The target is a DUF6630 family protein from an uncultured Apibacter species.

Target sequence: MEKYINIARKIVTNPDDLKQIRSELNYTYTNPDKFIENNERELNKENDLLWFILVDFLIDKHYAFEVDWKATIAEIESELDVLLDKHNLSFSFDLDQDTDELDAGEILAFINPLLKRTINYVLVNLDIDSDSYVTVIVTKNDLSDLEHLDKRITVY

Starting binder sequence: MRRLTPDERFLIQQEAADLLQERLGFTDRAEAEATAGRWMDANEADLVRAAEQRPLGHRPKSAESYVEYVARRLVYLIRLARQ

A model of the two together, with the target as the first chain:
């Protein structure tokens, strides 16, 4: 349980939001059947339960976005703008050629060097075992700590 | 190396031809299909590798996703070559 709180600390900036996710993780840890009953995702294990509580919270509070693997550059740009606004950041990009045929993960990987170079933030994937990509943004300084917390956390 | 099956090749060719007509201005269906076939034959190993070892270790979760991924990758390669 503490692992998921430590992950949230690297991503969530608002103290009230951090208090809320800690409370939700504790509730789910002690009441797993209630979470399974109310969740749309197929859940198999307690470790998956806490992970999906965390992921869904981050999306709901705009610390993360989720895009399908077929998402276009325009859809990714729109979601990225919301994420950047949550962190009071400004960033724009212009990718060469139409890359809409590429997997959304590949598009995000093209964006990452530009974003890292420009504002010192990094896009990171939270793996939910699906054909979609959940993305968060963290500082370069927080990246190494975050990557080691769970194998489902990877850099684009 | 895994090879694409005849069924996979057919479905990928049809999907890629659709994309070539929709996105790259192919007006002749037979030409779109022939182009997709030639590029698939020339790049099969690279296409299979890309689909099996997608970024972040993700693999397509269904046969339909696999076909769609390979077809889109194939069209991407064709688009790059025409620039």
């Amino acid at each position: 349980m503490e692992k998921y709180i430590n992950i949230a600390r690297k991503i969530v900036t608002n103290p009230d939001d951090l208090k809320q996710i800690r409370s939700e993780l504790n509730y789910t840890y002690t009441n797993p059947d209630k979470f399974i009953e109310n969740n749309e995702r197929e859940l198999n294990k307690e470790n998956d339960l806490l992970w999906f509580i965390l992921v869904d919270f981050l999306i709901d509070k705009h610390y993360a976005f989720e895009v399908d693997w077929k998402a276009t550059i325009a859809e990714i740009e729109s979601e990225l703008d919301v994420l950047l606004d949550k962190h009071n950041l400004s960033f724009s990009f212009d990718l060469d050629q139409d890359t809409d045929e590429l997997d959304a993960g590949e598009i995000l990987a093209f964006i990452n060097p530009l974003l890292k170079r420009t504002i010192n933030y990094v896009l990171v994937n939270l793996d939910i075992d699906s054909d979609s990509y959940v993305t968060v943004i963290v500082t370069k300084n927080d990246l190494s700590d975050l990557e080691h917390l769970d194998k489902r956390i990877t850099v684009y | 190396m895994r090879r694409l099956t005849p069924d996979e090749r057919f479905l990928i060719q049809q999907e890629a031809a659709d994309l070539l007509q929709e996105r790259l201005g192919f007006t002749d269906r037979a030409e779109a299909e022939a182009t997709a076939g030639r590029w698939m034959d020339a790049n099969e190993a690279d296409l299979v590798r890309a689909a099996e070892q997608r970024p972040l270790g993700h693999r397509p979760k269904s046969a339909e996703s696999y076909v769609e991924y390979v077809a889109r990758r194939l069209v991407y390669l064709i688009r790059l070559a025409r620039q």

All structures and binding changes described here are a computational model's predictions, not experimental observations.

## Design 1: P55E/Y76F

In the starting binder, the first parent sequence, loop residue P55 grazed target E106, while Y76 in helix 3 rested against target L102. With P55E/Y76F, predicted binding was greatly reduced. The model could not place the binder reliably. A new negative charge near E106 may have been repelled, but the two substitutions were not separated.

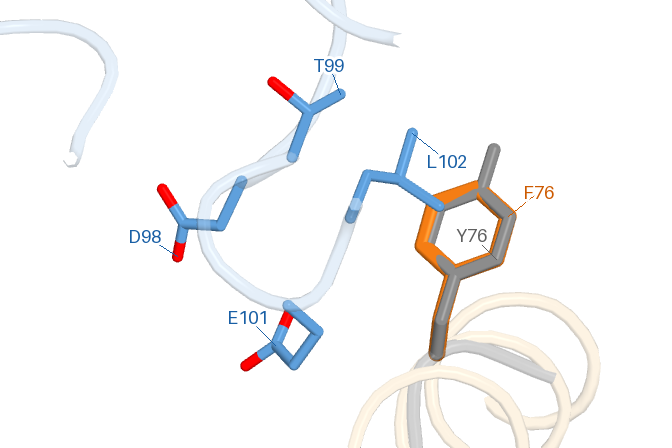
Y76F, with the variant overlaid on the parent's pose near target D98, T99, E101 and L102 (old side chain gray, new orange, target residues blue). Dashes in these pictures mark polar contacts in a single prediction; only those that persist from model to model count as bonds in the text.

## Design 2: R59K/R72N/R73L

Binder loop residue R59 brushed target D131. In helix 3, R72 lay against target W69, K70 and E101 and hydrogen-bonded to the D100 and E101 backbone, while R73 paired with target E106. Together, the substitutions reduced predicted binding. K59 stayed peripheral, N72 made only glancing contacts, and L73 had no stable partner. Removing two positive charges from an acidic surface probably hurt.

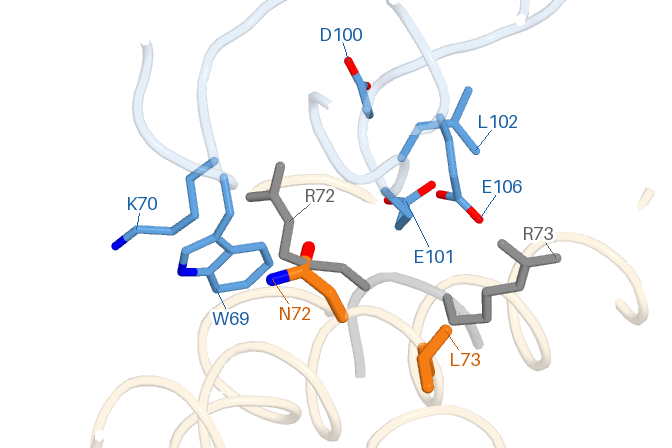
R72N and R73L beside target W69, K70, D100, E101, L102 and E106.

## Design 3: R72D

Here only the binder's R72, which spanned target W69, K70, D100 and E101, was replaced. Predicted binding was sharply reduced, and no credible complex emerged. Aspartate is short, cannot donate side-chain hydrogen bonds and would probably repel the neighboring acids.

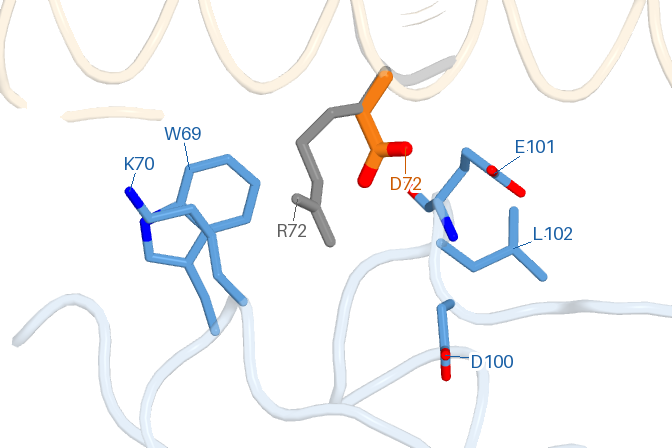
R72D, with the variant overlaid on the parent's pose near target W69, K70, D100, E101 and L102.

## Design 4: R23K

R23, in the binder's first helix, formed a salt bridge with target E101. Lysine left predicted binding essentially unchanged, and the parent sequence was retained. K23 only skimmed E101, while binder P55 gained contact with target G105. This salt bridge appeared dispensable.

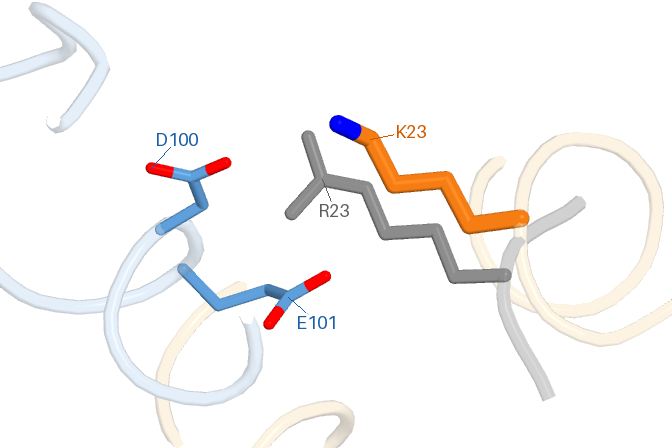
R23K near target D100 and E101.

## Design 5: L56F/E68K

Binder loop residue L56 nestled against target N125, Y133 and Y156. E68, in helix 3, touched target W69 and paired with K70. Predicted binding was reduced by the double substitution. F56 kept both tyrosines but traded N125 for target G105 and A109. K68 still touched W69 but put a positive charge beside K70, a plausible cost, although the bulkier F56 may have contributed.

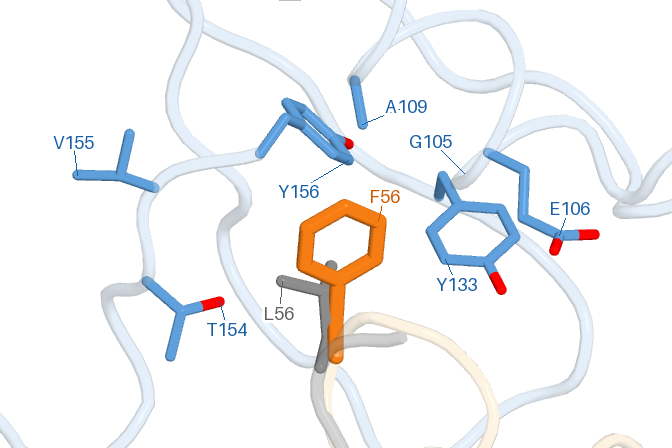
L56F among target G105, E106, A109, Y133, T154, V155 and Y156.

## Design 6: R54E/R72A/Y76Q

These substitutions replaced the binder's loop residue R54, salt-bridged to target D103, along with R72, at target W69 and its neighbors, and Y76, at target L102. Predicted binding was greatly reduced. With no dependable complex to inspect, charge reversal near D103 and the loss of two large side chains were all possible causes.

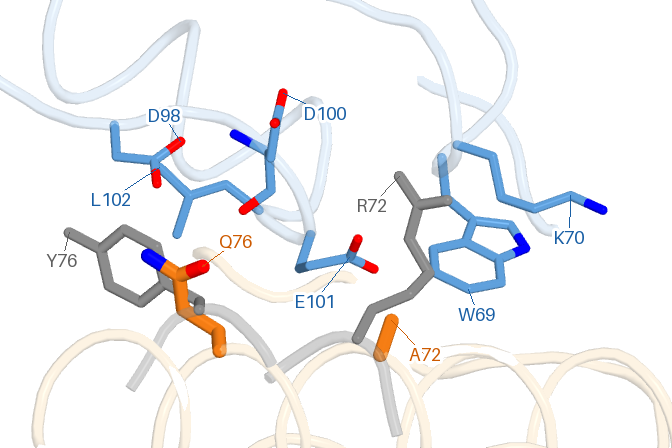
R72A and Y76Q near target W69, K70, D98, D100, E101 and L102.

## Design 7: R72V

Binder R72, with its packing on target W69 and its bonds to the target backbone, became a small hydrophobic residue. Again predicted binding was strongly reduced. V72 still touched target W69 and E101 but lost K70 and the hydrogen bonds. Packing alone seemed insufficient here.

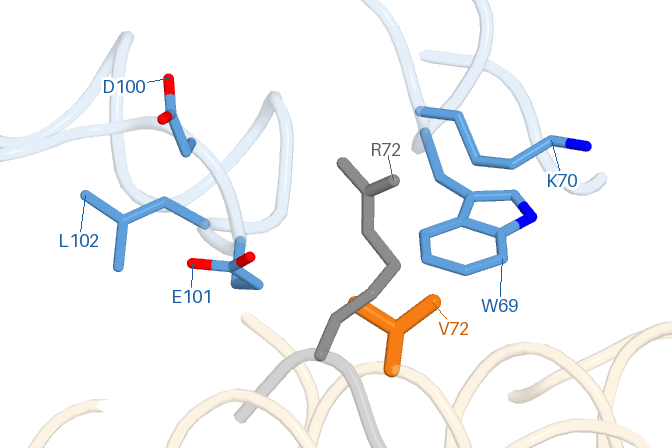
R72V beside target W69, K70, D100, E101 and L102.

## Design 8: R54M/E68Y

Binder R54 and E68 formed salt bridges with target D103 and K70, respectively. Making both neutral greatly reduced predicted binding and left the binder's placement uncertain. Either lost pairing, or the bulk of tyrosine beside target W69, could have been responsible.

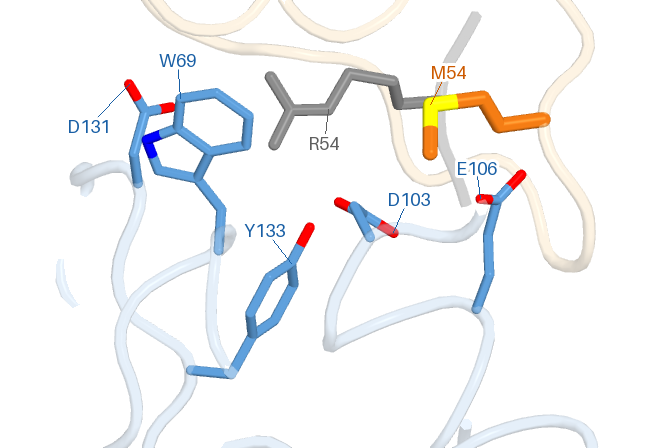
R54M near target W69, D103, E106, D131 and Y133.

## Design 9: Y69K

The binder's Y69, in helix 3, leaned on the target's W69 and D103. With lysine, predicted binding was reduced. K69 kept contact with W69 and paired with D103, but binder R54 lost its own bridge to D103. The design may simply have exchanged one salt bridge for another while giving up an aromatic ring.

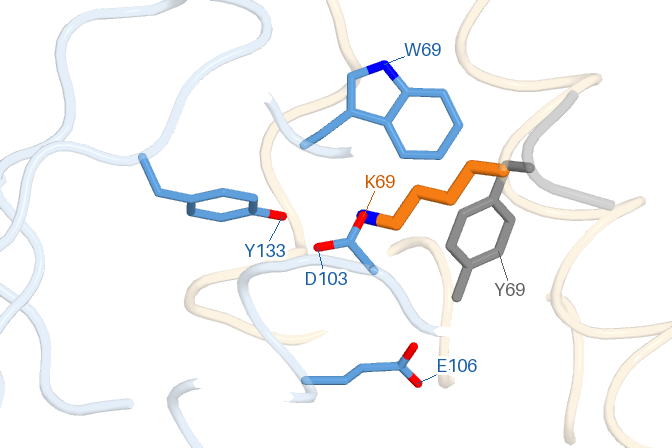
Y69K beside target W69, D103, E106 and Y133.

## Design 10: S65A/Y76F

Two hydroxyl groups were removed from binder helix 3: that of S65, which hydrogen-bonded to target D131, and that of Y76, which sat against target L102. Predicted binding was about unchanged, so the parent sequence stayed. A65 only grazed target W69 and D131, while F76 preserved the L102 contact. Neither hydroxyl looked essential, which cast suspicion on P55E in design 1.

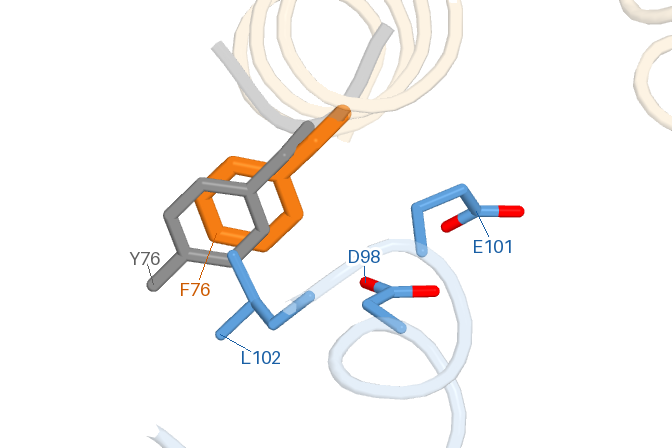
Y76F near target D98, E101 and L102.

## Design 11: Y69F

Binder Y69, lying against target W69 and D103, lost only its hydroxyl. Predicted binding was improved, and this design became the parent sequence. F69 kept both contacts. Elsewhere, binder H58 gained a hydrogen bond to the target S130 backbone, and R72 lost its bond to the E101 backbone. The contacts offered no clear explanation, though a less polar ring may suit the neighboring tryptophan.

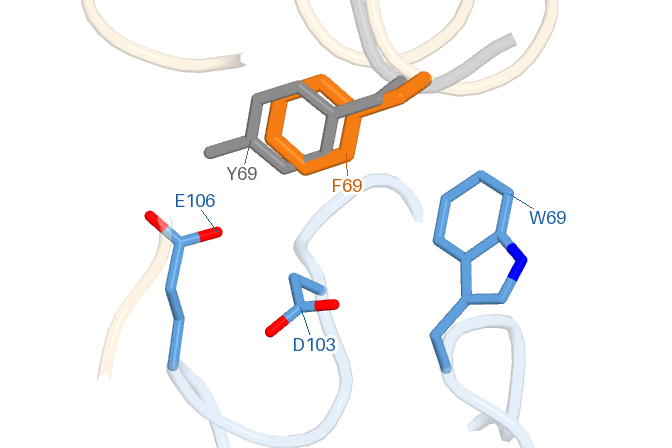
Y69F beside target W69, D103 and E106.

## Design 12: R38A/M40R/Y76R

R38 and M40, in binder helix 2, made no lasting target contact, while Y76 now touched target D98, E101 and L102. The combination improved predicted binding, and all three substitutions were carried forward. A38 and R40 stayed off the interface. R76 kept the E101 and L102 contacts, paired with D98 and hydrogen-bonded to the target backbone at D98 and D100. Arginine's fit to this acidic stretch was the likeliest reason, though it was not tested alone.

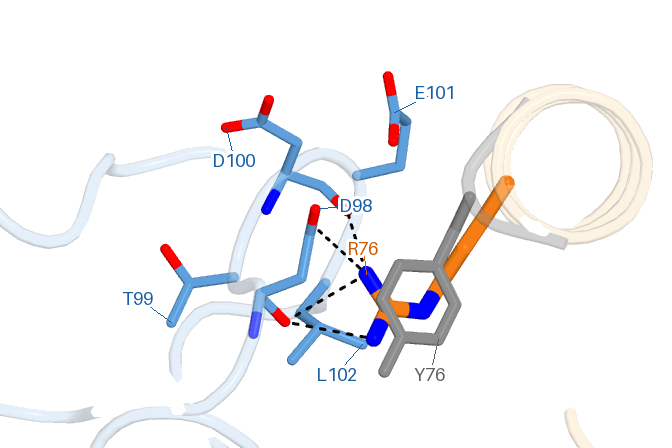
Y76R among target D98, T99, D100, E101 and L102.

## Design 13: P60V/R79Y/L80R

Binder loop residue P60 brushed target D131. In helix 3, R79 paired with target D98 and E101 and bonded to the D100 backbone, while L80 touched D98. Predicted binding was greatly reduced, with no trustworthy pose. Losing R79's network may have mattered most, but the other substitutions could share the responsibility.

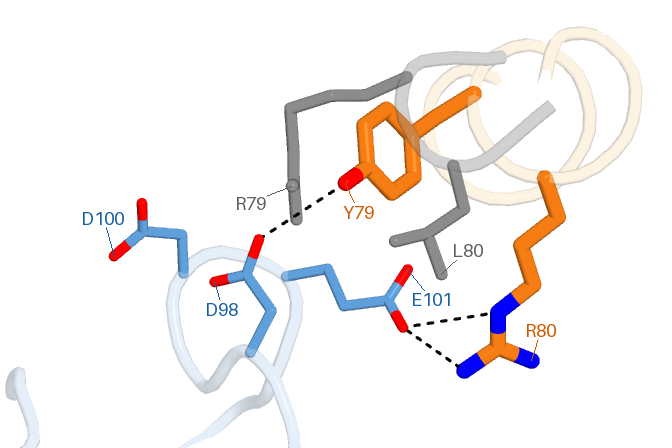
R79Y and L80R near target D98, D100 and E101.

## Design 14: R54L/H58L

In the binder's loop, R54 paired with target D103 and H58 rested on target Y133. Two leucines improved predicted binding, giving a new parent sequence. The binder shifted position. L54 had no persistent contact, but L58 settled against target N125, Y133 and Y156, the patch L56 had occupied at the start, and its backbone hydrogen-bonded to Y133. Binder K61 gained a salt bridge to target D127, and S62 a hydrogen bond to D131. Leucine probably suited the tyrosine-rich patch, although neither substitution was isolated.

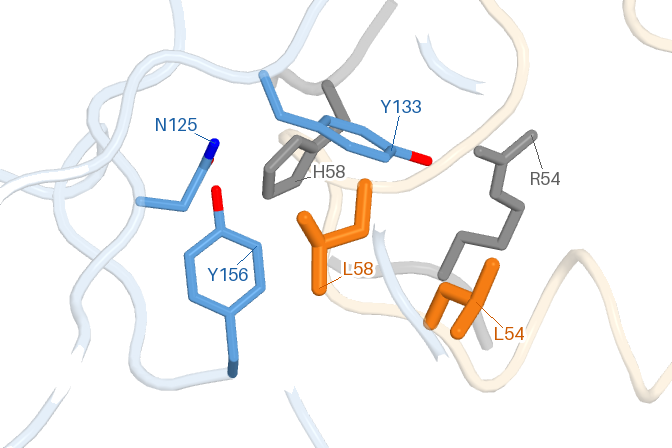
H58L and R54L, with the old binder overlaid on the new pose near target N125, Y133 and Y156.

## Design 15: R72K

In the shifted pose, binder R72 lay against target W69 and K70 and hydrogen-bonded to the L102 backbone. Although lysine conserved the charge, predicted binding was greatly reduced. K72 touched only target E101, and the binder's E68–K70 salt bridge to the target disappeared, as did F69's contact with target W69. The site apparently needed arginine's flat, hydrogen-bonding guanidinium group.

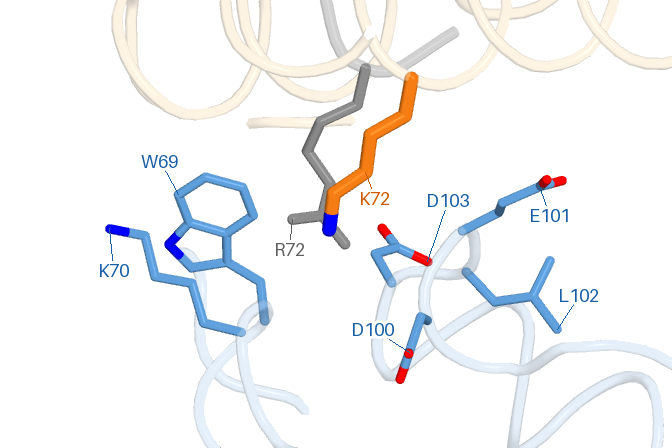
R72K near target W69, K70, D100, E101, L102 and D103.

## Design 16: R76S

Binder R76 now paired with target E101 and E106 and bonded to the E101 backbone. Serine sharply reduced predicted binding. S76 still touched E101 but formed none of those bonds, presumably because it lacked both reach and charge.

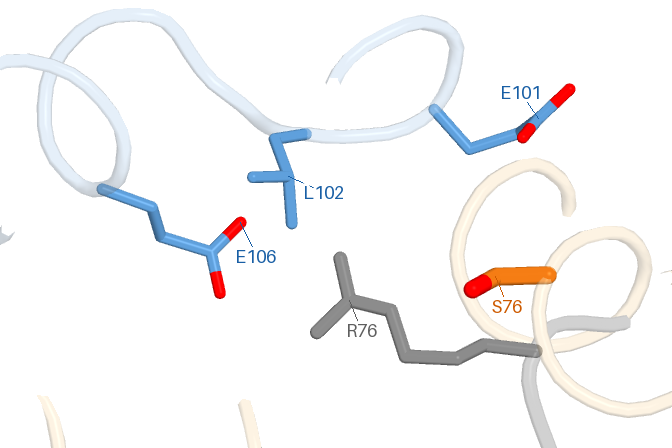
R76S beside target E101, L102 and E106.

## Design 17: F69V/R79L

Binder F69 sat against target W69, and R79 formed a salt bridge with target E101. Predicted binding was greatly reduced when both were replaced, and the model found no convincing complex. Lost aromatic packing, lost charge or both could explain it.

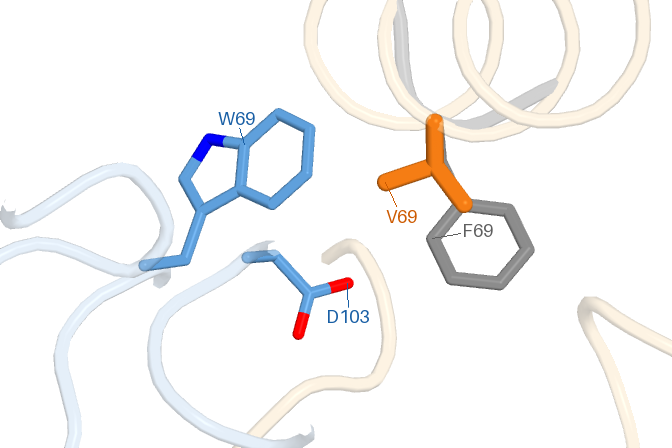
F69V, with the variant overlaid on the parent's pose near target W69 and D103.

## What the predictions favor

Design 14 was the best overall, carrying R38A/M40R/R54L/H58L/Y69F/Y76R. Its interface was modelled with confidence, and its predicted binding was greatly improved over the start.

Final binder sequence: MRRLTPDERFLIQQEAADLLQERLGFTDRAEAEATAGAWRDANEADLVRAAEQLPLGLRPKSAESYVEFVARRLVRLIRLARQ

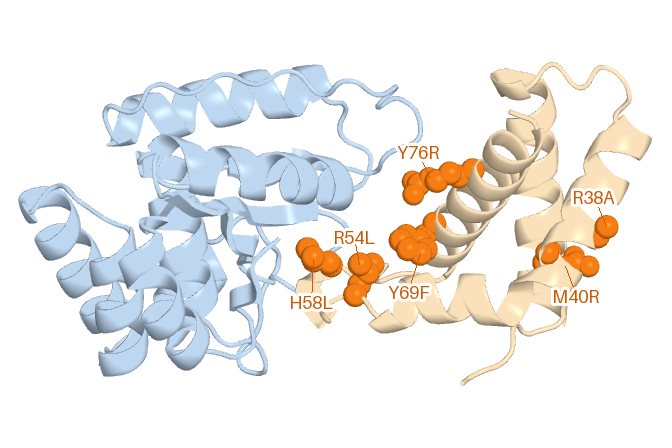
The final complex, with the target pale blue, the binder pale orange and side chains that differ from the start shown as orange spheres.

The predictions favored arginines along binder helix 3, at 72, 73, 76 and 79, facing the target's acidic stretch from E101 to E106. Position 72 was the most clearly demanding, since every design that replaced it fared worse, even with lysine. Beside target W69, they favored phenylalanine at binder 69, with glutamate at 68 to meet target K70. In the binder's loop, the preferred arrangement put leucine at 58 against target Y133 and Y156, lysine at 61 near target D127, and serine at 62 near D131.

The changes to avoid, on these predictions, are adding acidic residues opposite the target's acids, shortening the side chains at binder 72 or 76, giving up the aromatic ring at 69 and, more tentatively, removing the charge at 68 or 79.